A methionine on a β-strand marks this site on the archaeal UPF0235 protein CXT67_07915, and beside that strand lies a helix bearing both a leucine and an aspartate. The binder is a nanobody of 122 residues, numbered sequentially along the chain rather than by an antibody scheme. Structures and outcomes alike are computational predictions, so every effect on binding is an estimate that no experiment has measured.

Target sequence: MTAMTDINDVVTQSSSGDVSIAVELQPSSSTMGISGINEWRHRLQVKVTSPALKGAANQDLINLMSDFFGLPNSSVKLDSGAKDRRKRILLSDISLKLVIEKLEQYLANQYGSREGE

Starting nanobody: QVQLQESGGGLVQAGGSLRLSCAASGTTGGFRYAGWYRQAPGKERELVASIFNRTSEYYADSVKGRFTISRDNAKNTVYLQMNSLKPEDTAVYYCAVSIRIASSSFIFRLYWGQGTQVTVSS

The methionine is the target's Met32. The nanobody's CDR3 runs alongside it much like an extra strand, with Phe106, Phe108 and Leu110 making backbone hydrogen bonds to the target's Ile34, Met32 and Ser30, respectively. CDR1 and CDR2 reach the helix, where the binder's Arg32 forms a salt bridge with the target's Asp67. Each candidate is compared with the parent sequence, the best design up to that point.

The first candidate has arginine in place of Ser98, which lies against the target's Met32, and serine in place of Leu110, which bonds to the target's Ser30 and rests on Thr49. It is inferior by the score. The model cannot place it reliably. Crowding by the arginine or loss of the leucine's nonpolar surface could be responsible.

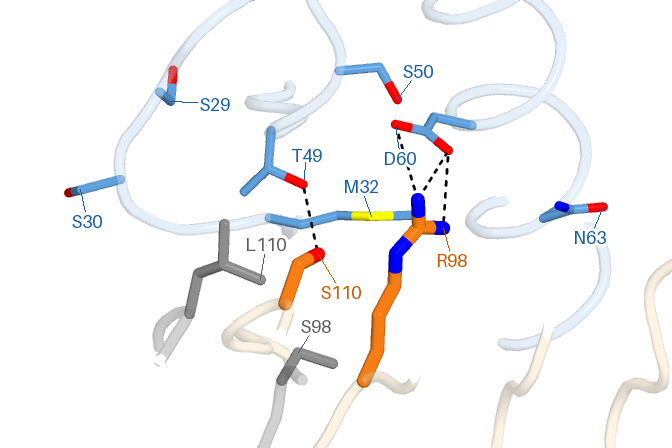
Arginine in place of Ser98 and serine in place of Leu110 near the target's Ser30, Met32 and Thr49, with old side chains gray, new ones orange and target residues blue. In every panel, a dashed line is a polar contact in that particular model; the text goes by what most predictions agree on, which may be fewer bonds.

Next comes valine in place of Leu110, the same CDR3 residue beside the target's Ser30 and Thr49. By the model, this candidate is more likely to bind, and it becomes the parent sequence. Valine keeps the backbone bond and the Thr49 contact while also fitting against Ser30 and Thr31. A compact, β-branched side chain probably suits this extended stretch.

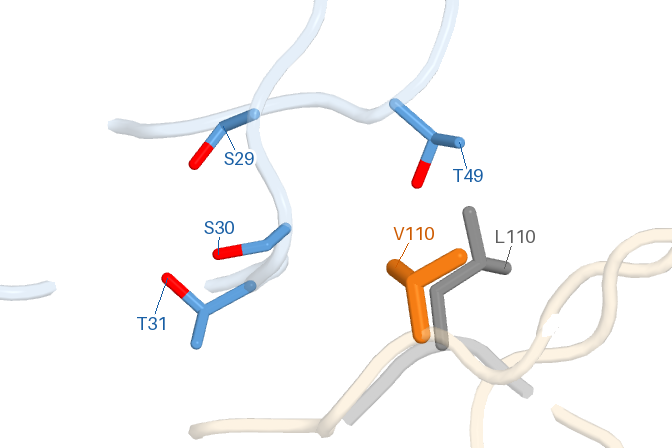
Valine in place of Leu110, with the target's Ser30, Thr31 and Thr49.

In CDR2, a candidate takes asparagine in place of Tyr58, whose ring leans on the target's Ala56. The score rates it far inferior. No dependable pose emerges, so there are no new contacts to explain the drop in this background.

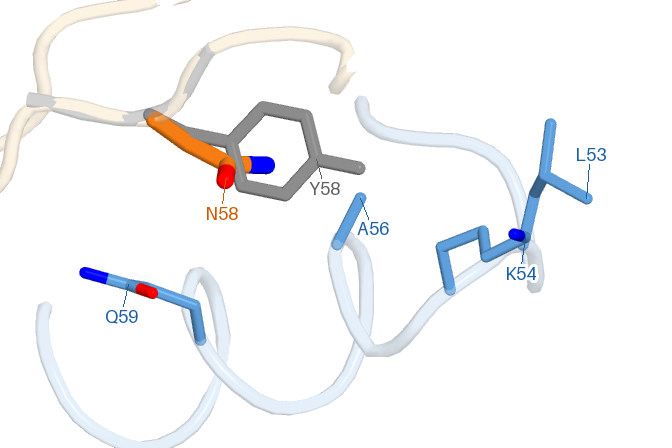
Asparagine in place of Tyr58, laid onto the parent's pose near the target's Ala56 and Gln59.

Another combines tyrosine in place of Ser56, a CDR2 residue hydrogen-bonded to the target's Asn63, with arginine in place of Ile107, which covers the target's Gly33, Ile34 and Ser35 from CDR3. The model finds it much less likely to bind. Its placement is uncertain, and this pair alone cannot tell us which substitution is responsible.

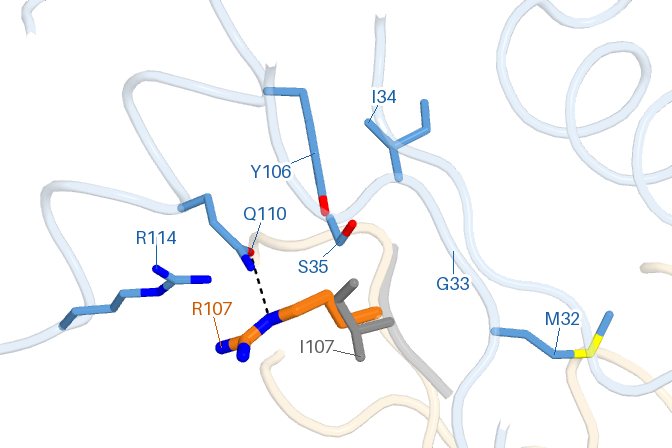
Arginine in place of Ile107, with the target's Gly33, Ile34, Ser35 and Gln110.

Threonine in place of Glu57, which has no lasting target contact in CDR2, is paired with asparagine in place of Ser104, which only grazes the target's Tyr106 from CDR3. This candidate is superior by the score, and both substitutions carry forward. Thr57 makes a backbone hydrogen bond to the target's Gln59, Asn104 finds no regular partner, and the binder's Phe106 loses a backbone bond to the target's Tyr106. The Gln59 bond may help, though neither substitution is tested separately.

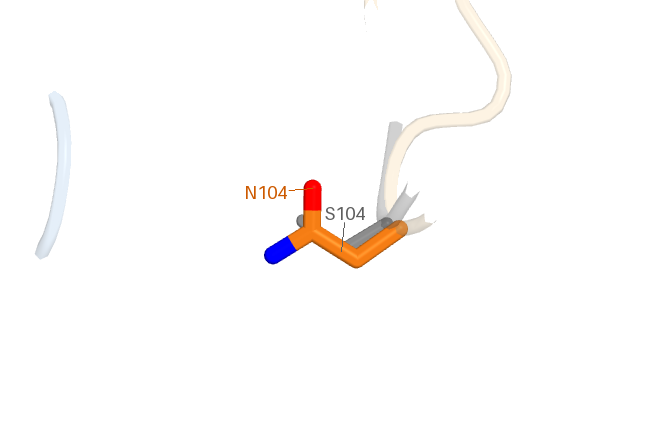
Asparagine in place of Ser104, with no target residue close enough to be drawn.

Arginine in place of Ile107 now appears alone, replacing the side chain over the target's Gly33, Ile34 and Ser35. The result is far inferior by the score. Arginine leaves the strand for the target's Gln110, and although the binder's Phe106 regains its bond to Tyr106, that does not compensate. A long, charged side chain seems poorly matched to this uncharged stretch.

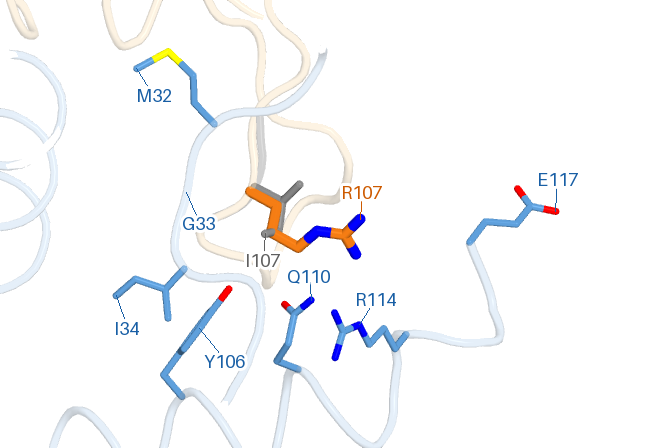
Arginine in place of Ile107, with the target's Gly33, Ile34, Gln110 and Arg114.

Asparagine in place of Tyr58 is tried on the current parent sequence, where the tyrosine still rests on the target's Ala56. Here the model considers binding more likely, and the substitution is kept. Asn58 lies against the target's Gln59 and hydrogen-bonds to it. The binder's Tyr33 leaves Thr49 for the target's Leu64 and Asp67, bonding to the latter, while the binder's Arg32 loses its close packing with Met32 and Asp67 but keeps the salt bridge. The two backgrounds differ only by Thr57 and Asn104, so the reversal plausibly depends on one or both, perhaps the adjacent threonine.

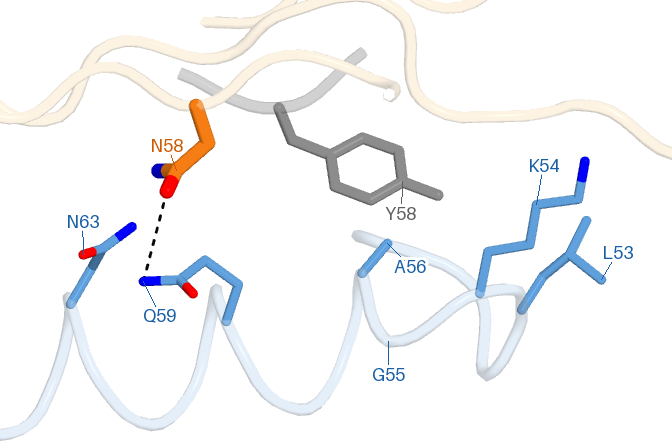
Asparagine in place of Tyr58, with the target's Ala56, Gln59 and Asn63.

In CDR1, lysine in place of Arg32 changes the salt-bridge partner of the target's Asp67. Despite the conserved charge, the candidate is far inferior by the score. Lysine keeps the bridge and lies against Asp67, and CDR2 gains contacts with the target's Asn63, Leu64 and Asp67, but the binder's Tyr33 loses its hold on Leu64 and Asp67. Arginine's flat guanidinium group may allow an arrangement around the aspartate that lysine does not.

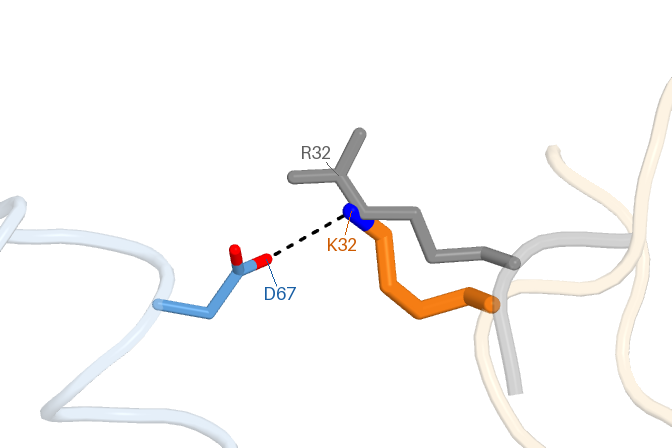
Lysine in place of Arg32, beside the target's Asp67.

A further candidate carries lysine in place of Asn58, the partner of the target's Gln59, and tyrosine in place of Phe108, which meets the target's Met32 through both ring and backbone. It is much less likely to bind, by the model, which settles on no trustworthy pose. Losing the amide or adding a hydroxyl near the methionine could each be costly.

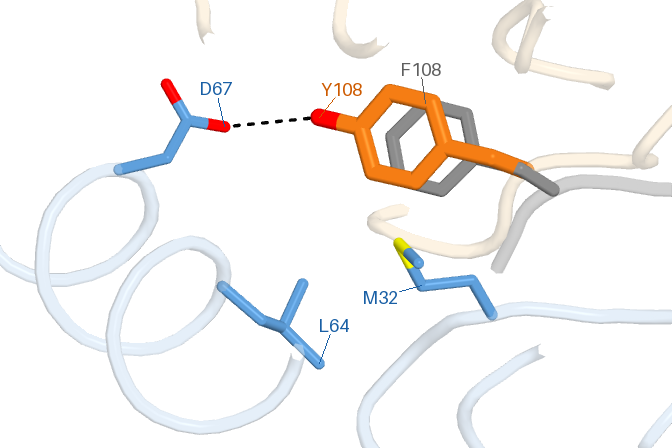
Tyrosine in place of Phe108, with the target's Met32, Leu64 and Asp67.

Lysine in place of Arg32, at the salt bridge to the target's Asp67, is then combined with leucine in place of Asn104, which skims the target's Tyr106, Asn109 and Gln110. The score marks the pair as inferior. Leu104 stays peripheral, while Lys32 keeps the bridge and rests on the target's Met32 and Asp67. The binder's Tyr33 again leaves Leu64 and Asp67, this time for Thr49, suggesting that its position depends on the arginine.

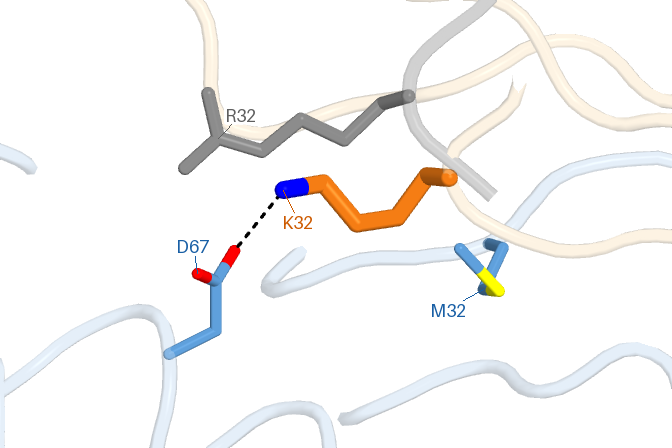
Lysine in place of Arg32, with the target's Met32 and Asp67.

Asparagine in place of Phe52, a CDR2 ring spanning the target's Met32, Asp60 and Asn63, comes with methionine in place of Ile107, which now sits against the target's Thr31. By the model, the candidate is less likely to bind. Met107 stretches along the strand from Met32 to Ser35 and the binder's Arg54 bonds to the target's Ser66, but Asn52 merely brushes Asn73. Losing the ring between strand and helix is a plausible cause, though it is not isolated.

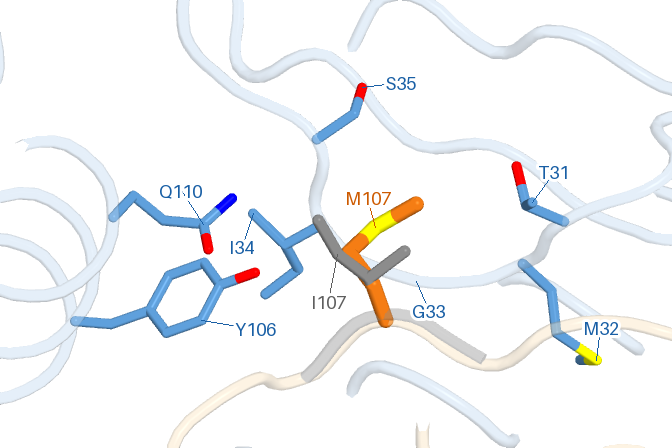
Methionine in place of Ile107, along the target's strand from Thr31 to Ser35.

Leucine in place of Phe108 alters only the side chain that lies on the target's Met32. This candidate is far inferior by the score and cannot be positioned with confidence. Methionine often associates with aromatic faces, so being nonpolar may not be enough here.

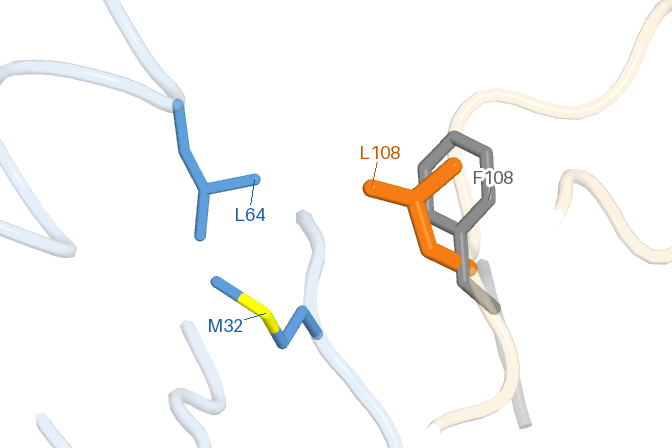
Leucine in place of Phe108, with the target's Met32 and Leu64.

One position earlier comes tryptophan in place of Ile107, the residue against the target's Thr31. Binding is much less likely, by the model, and the pose is unresolved. The large indole may be hard to accommodate where the two backbones pair.

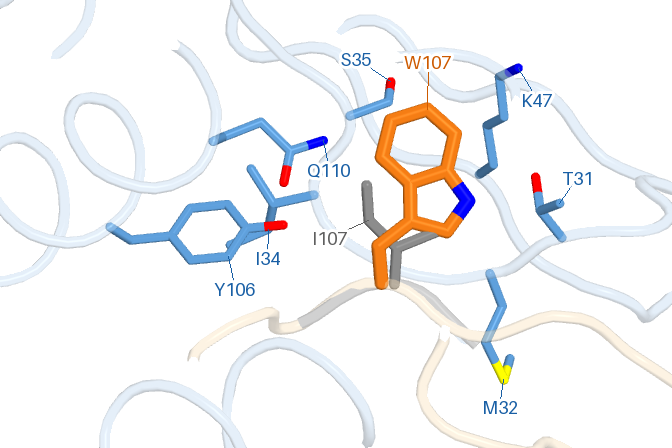
Tryptophan in place of Ile107, with the target's Thr31, Ile34, Ser35 and Gln110.

The next candidate has valine in place of Phe106 and phenylalanine in place of Val110. The binder's Phe106 nestles among the target's Ile34, Leu64, Asp67, Phe68 and Tyr106, with backbone bonds to Ile34 and Tyr106, while Val110 meets the target's Ser30, Thr31 and Thr49. The exchange is far inferior by the score. Without a reliable pose, we can only suspect an underfilled pocket at one end, crowding at the other, or both.

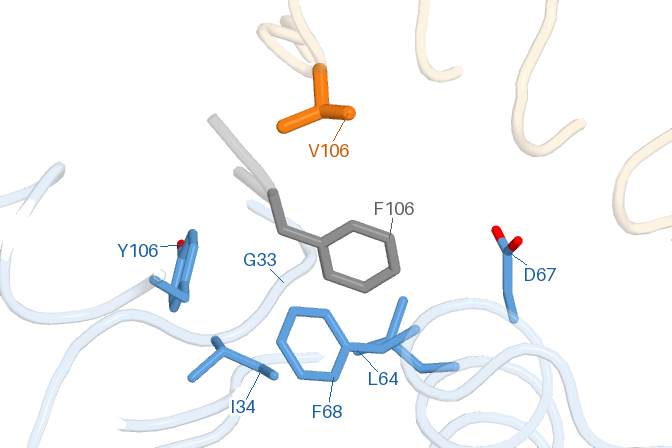
Valine in place of Phe106, laid onto the parent's pose among the target's Ile34, Leu64, Phe68 and Tyr106.

Tyrosine in place of Arg109 changes a CDR3 residue that only lightly contacts the target's Ser30 and Thr31. The model judges this candidate much less likely to bind. The ring settles on Thr31, and the binder's Phe52 and Val110 gain the target's Leu64 and Met32, respectively, while framework Tyr37 loses the target's Thr49. These shifts do not readily account for so large a drop.

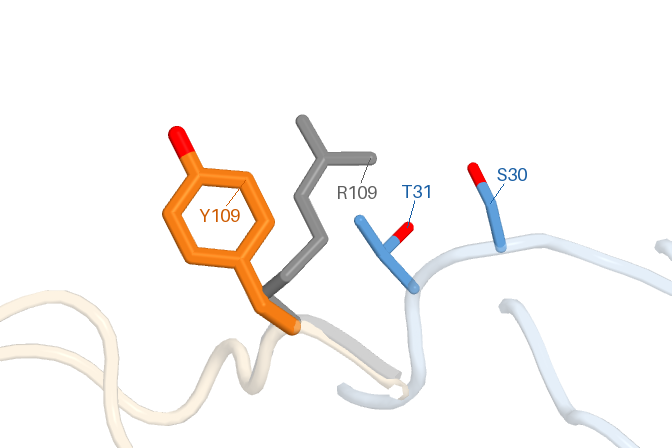
Tyrosine in place of Arg109, with the target's Ser30 and Thr31.

Tyrosine in place of Ser56, now just within reach of the target's Asn73, is joined by glutamine in place of Arg109, at the fringe of the target's Ser30 and Thr31. The candidate is superior by the score and becomes the parent sequence. Tyr56 lies across the target's Asn63, Ser66 and Asp67 and hydrogen-bonds to the backbone of Ser66 and Leu71, while Gln109 bonds to the backbone of Ser30. The binder's Phe52 also gains Leu64, and its Asn53 bonds to Asp67. Both new side chains appear to reach backbone groups their predecessors missed, so credit stays with the pair. The earlier result with Tyr56 may well reflect the accompanying Arg107.

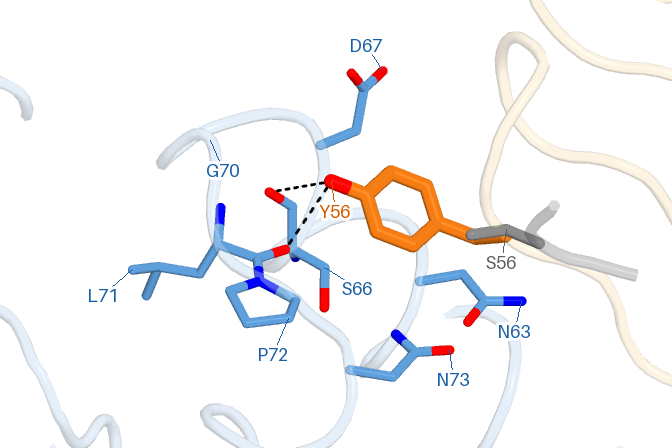
Tyrosine in place of Ser56, with the target's Asn63, Ser66, Asp67 and Leu71.

Phenylalanine in place of Arg32, the partner of the target's Asp67, accompanies tryptophan in place of Phe106, which occupies the pocket around the target's Ile34, Leu64 and Phe68. By the score, this candidate is far inferior. Phe32 touches the target's Met32, Leu64 and Asp67 but cannot form a salt bridge, and the binder's Tyr33 once more leaves the helix for Thr49. Trp106 keeps most pocket contacts but loses Leu64 and the bond to the target's Tyr106. Either substitution could contribute.

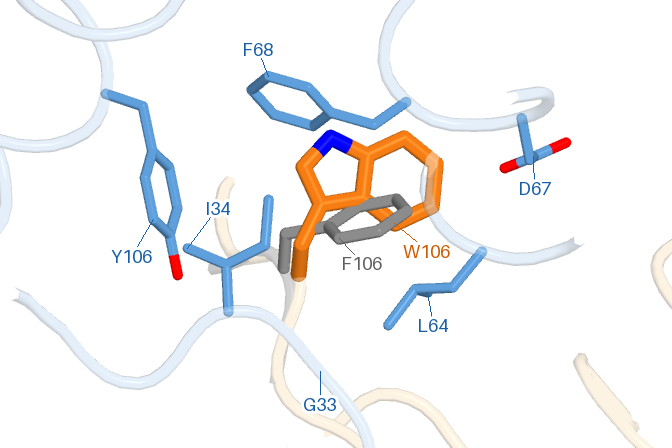
Tryptophan in place of Phe106, among the target's Ile34, Leu64, Phe68 and Tyr106.

Valine in place of Ile107 shortens a side chain that now only skims the target's strand from Thr31 to Ser35, along with Tyr106 and Gln110. The candidate is about as likely to bind as before, by the model, and the parent sequence stays. Valine makes the same light contacts, suggesting that either β-branched residue serves.

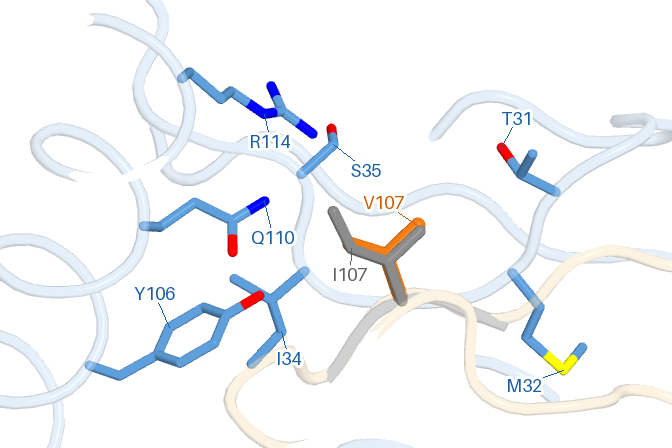
Valine in place of Ile107, with the target's Thr31, Ile34, Ser35 and Gln110.

The best design is therefore the one carrying Tyr56, Thr57, Asn58, Asn104, Gln109 and Val110. It is far superior to the starting nanobody by the score, and its interface is predicted with confidence.

Final nanobody: QVQLQESGGGLVQAGGSLRLSCAASGTTGGFRYAGWYRQAPGKERELVASIFNRTYTNYADSVKGRFTISRDNAKNTVYLQMNSLKPEDTAVYYCAVSIRIASNSFIFQVYWGQGTQVTVSS

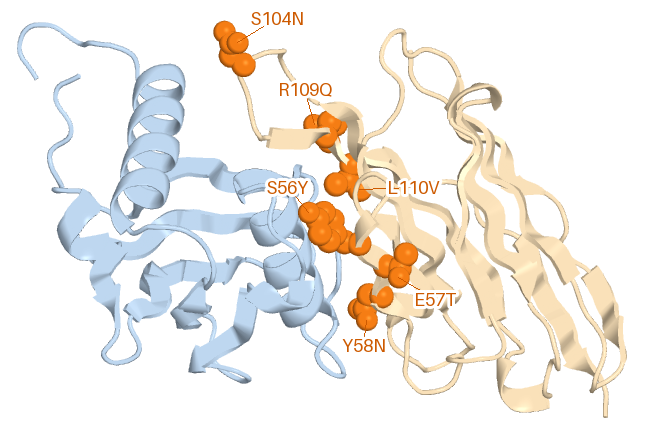
The whole final complex, with the target pale blue, the binder pale orange and side chains that differ from the start shown as orange spheres.

The predictions favor a binder that pairs its CDR3 backbone with the target's Ser30, Met32 and Ile34. Along that stretch they favor phenylalanine at binder position 106 for the hydrophobic pocket (though it is never varied alone), phenylalanine at 108 against the methionine, isoleucine or valine at 107, and a compact valine at 110. The binder's Phe52 links the methionine to the helix, and its framework residues Tyr37, Glu46, Leu47 and Trp112 extend the interface over the target's Thr49, Ser50, Lys54 and Ala56.

On the helix, the model prefers the target's Asp67 surrounded by the binder's Arg32, Tyr33 and Asn53. It favors tyrosine at binder position 56 together with glutamine at 109, both bonding to target backbone, and asparagine at 58 beside the target's Gln59, though only once Thr57 and Asn104 are present. The predictions argue against lysine at binder position 32, arginine or tryptophan at 107, leucine at 108 and tyrosine at 109: keeping a charge or adding nonpolar bulk does not by itself suit this target.